The binder covers a patch of helices and loops on a STAS domain-containing protein from Nitrospirota. At one side, a target loop presents an isoleucine and a phenylalanine. A helix with both polar and nonpolar side chains runs through the middle, and another helix forms the far edge.

Target sequence: MMTEPSGTNTPQAQAENPRHLAPIGDLSIFEAGEFKEALVKLMANEGLVSLDLSNVDRVDTAAIQLMLAARKQARMLVMGIPEDLQDKLKQLGFTGQLSE

The starting design is a 93-residue minibinder with three helices: STEGLSRRVLRLFRRWARADERYFEAIKERIAGRISEEELKRARRRAIEAYERFVEAFLADPAGQRHARIFLELRAGYEPFLDFLERTAREIQ

The binder's N-terminal loop and all three helices gather around target I29 and F30. Helix 3 also follows the target's central helix from T61 to L68, and helices 1 and 3 reach the far edge near target Q91. All structures and effects described here come from computation and have not been checked by experiment. Each step mutates the template, the best design so far, and is judged against it.

The first step, F13Y+D20E in helix 1, is predicted to boost binding. Y13 keeps the ring's packing against target I29 and F30 and adds a hydrogen bond to target D60. E20 preserves the aspartate's hydrogen bond to target T61, and its longer chain also rests against that residue. Either gain could be responsible, since the mutations arrive together. Both are carried into the new template.

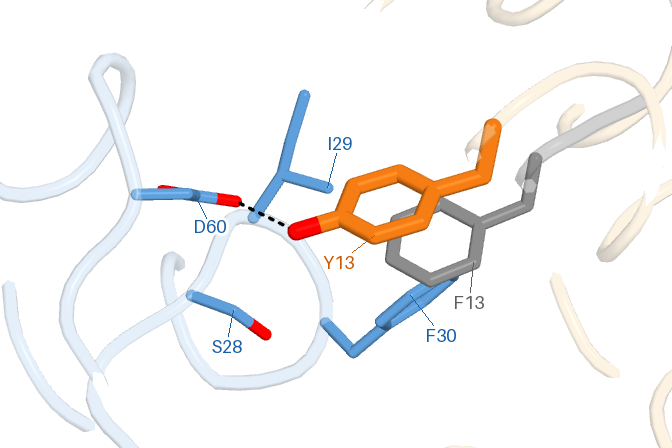
F13Y, with the old side chain in gray, the new one in orange and target S28, I29, F30 and D60 in blue. The close-ups each come from a single predicted structure, whose polar contacts are dashed; only those that persist from model to model count as bonds in the text.

F84N, in helix 3, leaves predicted binding about the same. The phenylalanine lies against target L68, F94 and Q97, whereas the asparagine hydrogen-bonds to Q97. The polar contact may make up for the lost packing. The template keeps F84.

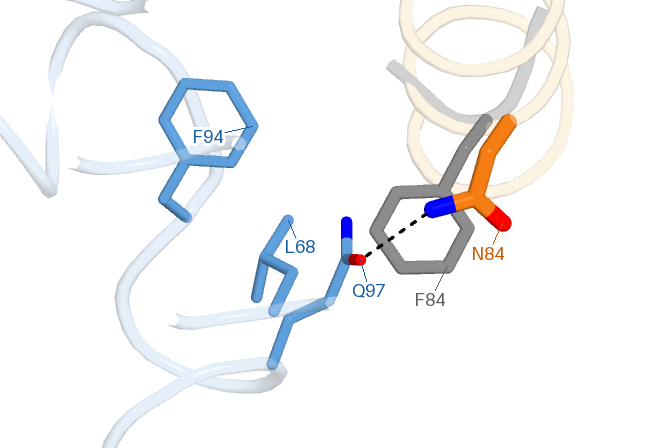
F84N beside target L68, F94 and Q97.

L74V, also in helix 3, is disfavored by the calculation. The leucine reaches target I29, Q65 and L66, spanning the loop and the central helix. Valine keeps the backbone hydrogen bond to Q65 but loses that packing, probably because it is too short to fill the space. L74 stays.

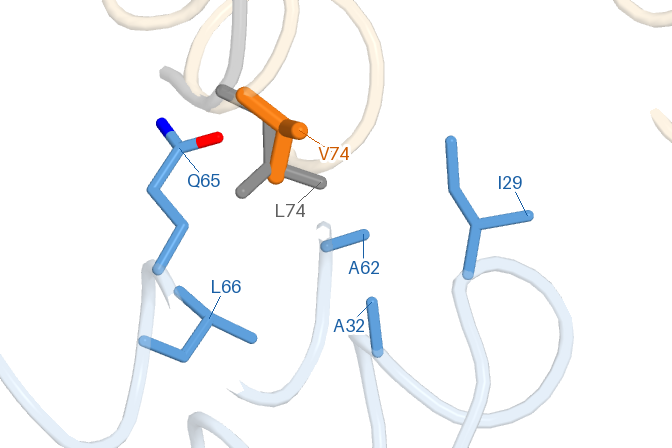
L74V among target I29, A32, A62, Q65 and L66.

For F24I, in helix 1, the predicted effect is neutral. The ring contacts target T61 and L92, while isoleucine only grazes target Q91 and L92. Binder W16 and Y78 settle against T61 in this variant, which may compensate. The mutation is not kept.

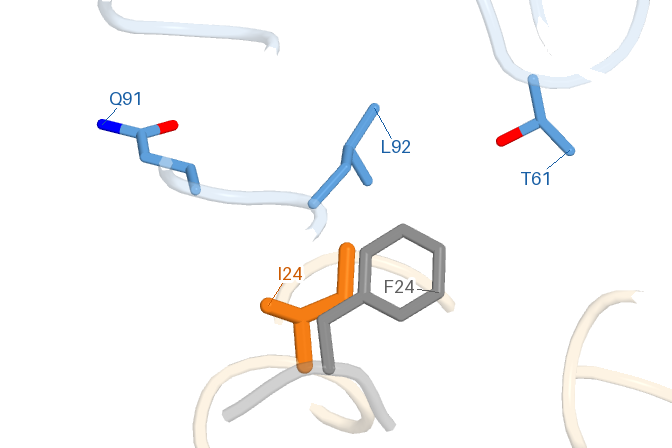
F24I with target T61, Q91 and L92.

The next step, P80D in helix 3, makes no appreciable difference to computed binding. Neither proline nor aspartate has a lasting contact with the target, so the added charge seems to have little to act on. The template is unchanged.

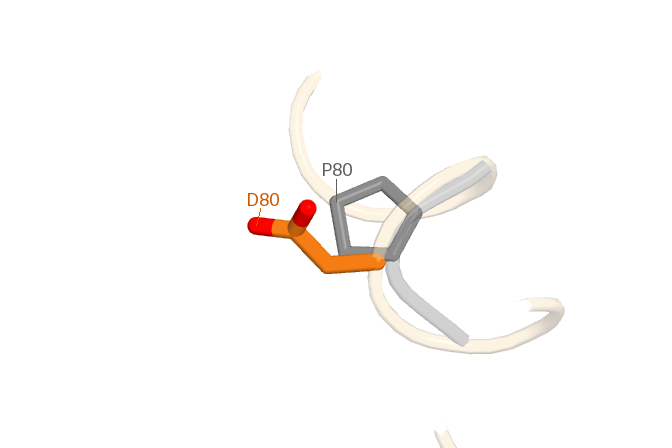
P80D, with no target residue near enough to draw.

With F81L, one position along, the binder is predicted to bind about as tightly as before. The phenylalanine spreads over target T61, I64, Q65, L68 and F94, and leucine retains only T61 and Q65. A smaller hydrophobic side chain appears adequate here despite its narrower reach, but it offers no advantage, and F81 remains.

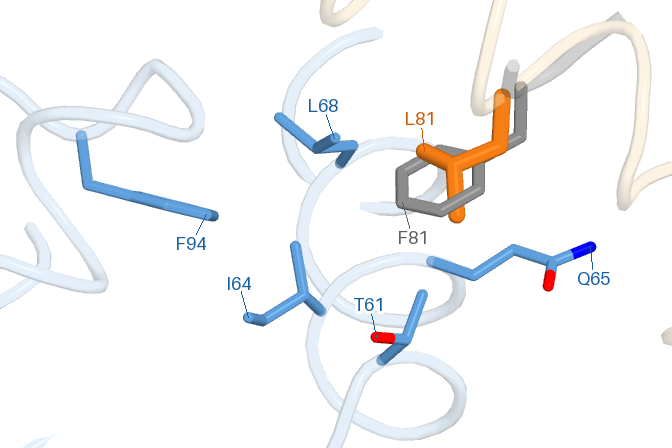
F81L against target T61, I64, Q65, L68 and F94.

K28R, in helix 1, is neither favored nor disfavored by the calculation. The lysine scarcely reaches target Q91, whereas arginine donates a hydrogen bond to its backbone. A bond at the rim of an interface competes with water, which may be why it adds so little. K28 is retained.

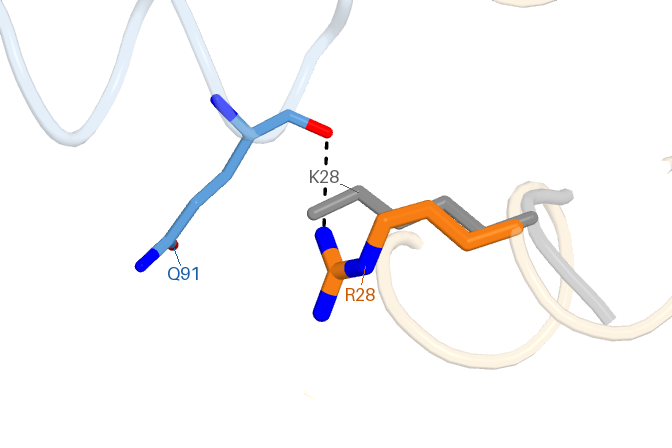
K28R near target Q91.

T2E, in the N-terminal loop, has essentially no predicted effect. Threonine and glutamate both lean on target F30, suggesting that this contact does not depend on the exact side chain. The template keeps T2.

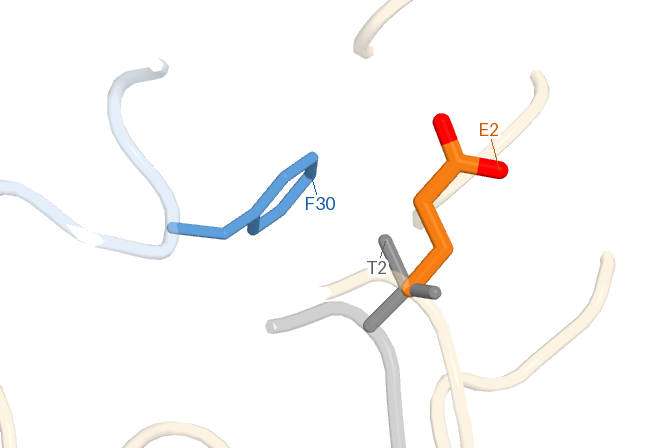
T2E next to target F30.

L74R is predicted to destabilize the complex severely. Arginine holds no stable contact with the target, giving up both the leucine's packing against target I29, Q65 and L66 and the backbone hydrogen bond. The surrounding interface shifts too: binder H67 picks up target F30, but binder E73 loses its salt bridge to target K36, and binder F81 leaves target I64 and L68. Taken with the valine result, this suggests a site that needs a nonpolar side chain of sufficient reach and cannot house a long, charged one. L74 again stays.

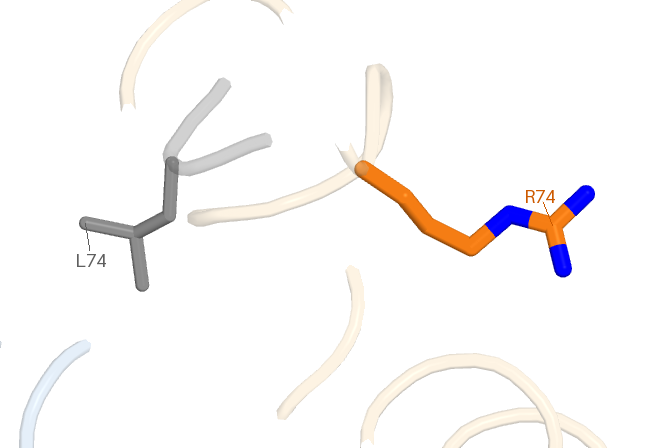
L74R, with the old binder laid onto the new pose and no target residue near enough to draw.

F58H+F71Y, in helices 2 and 3, leaves the computed binding much as it is. Histidine takes over the contact with target F30, and tyrosine the contact with target I29, although binder L74 stops packing against target Q65. More polar rings seem acceptable around this loop, but neither gains a hydrogen bond to the target. Neither mutation is adopted.

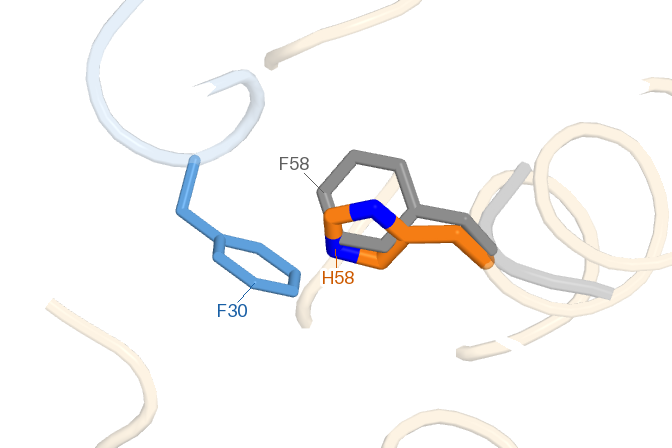
F58H beside target F30.

With E20K, in helix 1, the binder is predicted to bind more weakly. Like glutamate, lysine hydrogen-bonds to target T61 and packs against it, so the contacts do not explain the loss. The reversal of charge is a possible cause. The template keeps E20.

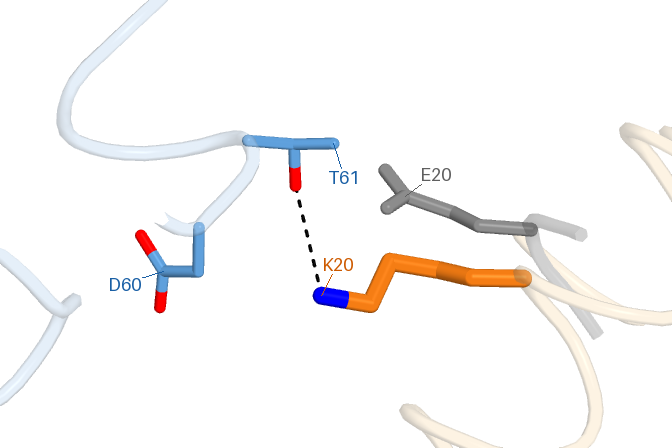
E20K with target D60 and T61.

The calculation finds little to choose between the template and F54M+I70V, in helices 2 and 3. Methionine keeps the phenylalanine's contact with target I29 but lets go of target F30. Valine covers target A32, G33 and K36, as isoleucine does, and also touches target L66. Elsewhere, binder Y51 gains a hydrogen bond to target Q65. Gains and losses may cancel, and the pair is set aside.

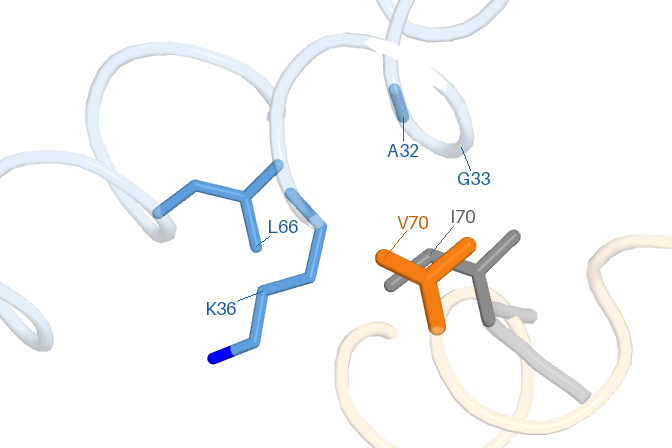
I70V among target A32, G33, K36 and L66.

For E73N+G77F, both in helix 3, the predicted effect is strongly negative. The shorter, neutral asparagine loses the salt bridge to target K36, and phenylalanine, like the glycine it replaces, only brushes target Q65. Between them, binder L74 loses its backbone hydrogen bond to Q65 and its packing against target L66. The missing charge could loosen the helix, or the bulky ring could push it away, and this step cannot separate the two. E73 and G77 remain.

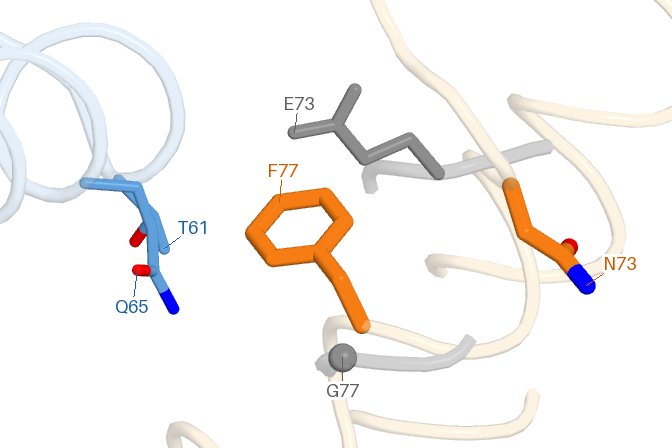
E73N+G77F near target T61 and Q65, with the old binder laid onto the new pose.

L85Y, farther along helix 3, is predicted to stabilize the complex. The leucine touches target F94. Tyrosine instead lies against target K88, Q91 and L92 and makes a hydrogen bond to Q91 involving the backbone. A broad ring with a polar tip plausibly suits this edge, where a leucine sits among long polar side chains. Nearby, binder F24 moves from target T61 and L92 to K88. Y85 joins Y13 and E20 in the template.

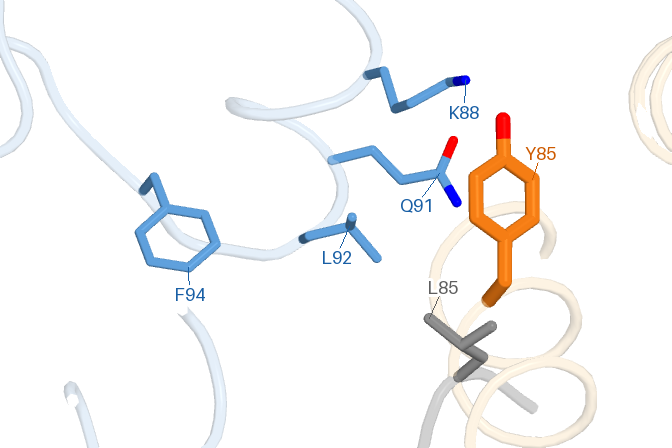
L85Y with target K88, Q91, L92 and F94.

Y78V, in the same helix, is predicted to diminish binding sharply. In the template, the tyrosine rests on target T61. With valine, the calculation cannot place the binder reliably, so there are no new contacts to interpret. The large ring may support the middle of the interface, and a β-branched valine may also suit the helix poorly, but both explanations are tentative. Y78 is kept.

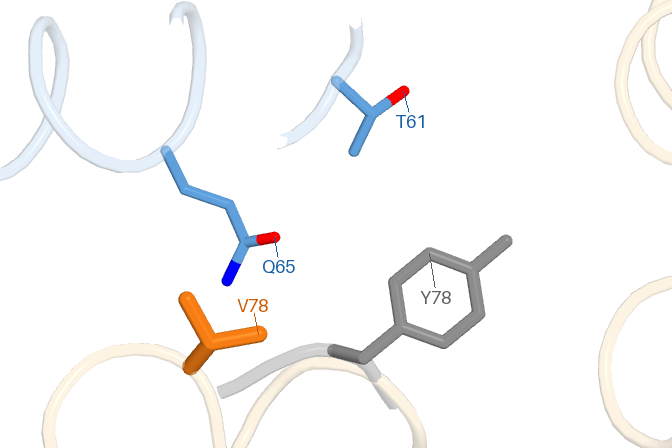
Y78V near target T61 and Q65, with the variant laid onto the earlier design's pose.

L5V, in the N-terminal loop, is neutral in the calculation. Both side chains contact target F30, so the shorter one apparently reaches far enough here. The template retains L5.

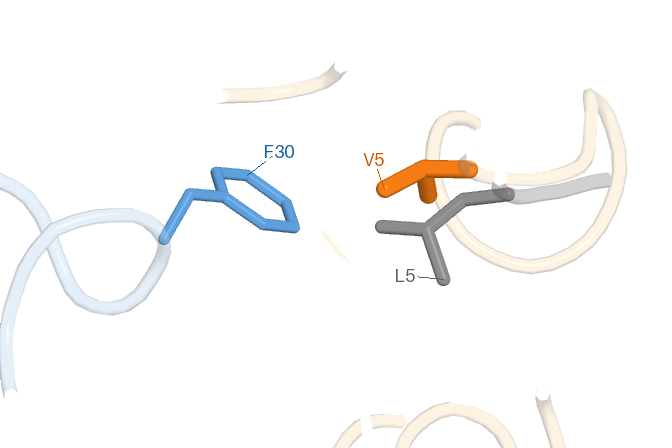
L5V beside target F30.

The best design overall carries F13Y+D20E+L85Y. It is predicted to bind much more tightly than the starting design, and its interface is modelled with confidence.

Final sequence: STEGLSRRVLRLYRRWARAEERYFEAIKERIAGRISEEELKRARRRAIEAYERFVEAFLADPAGQRHARIFLELRAGYEPFLDFYERTAREIQ

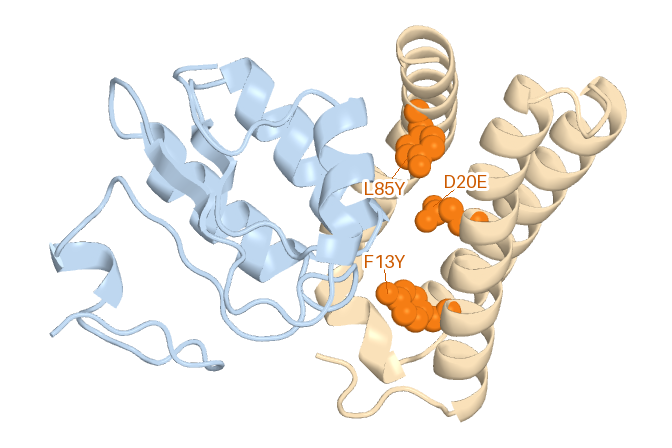
The whole final complex, with the target in pale blue, the binder in pale orange and the side chains of F13Y+D20E+L85Y as orange spheres.

Against this target, the predictions favor a binder that seats helix 3 closely along the central helix. Binder position 74 prefers leucine, which spans target I29, A62, Q65 and L66, to either a shorter or a charged side chain. Position 78 strongly prefers tyrosine to valine over target T61, and position 85 does better with tyrosine than leucine at the edge formed by target K88, Q91 and L92. In helix 1, the favored pairing is a tyrosine at 13, covering target I29 and F30 while bonding to D60, and a glutamate at 20 against T61.

The calculations argue against lysine at binder position 20, and against removing the salt bridge from binder E73 to target K36 while adding bulk at binder G77. They tolerate the substitutions tried at binder positions 2, 5, 24, 28, 54, 58, 70, 71, 80, 81 and 84 without rewarding them, so an extra contact alone is no assurance of a predicted gain. The favored changes keep the central packing intact and supply side chains that both pack against the target and hydrogen-bond to it.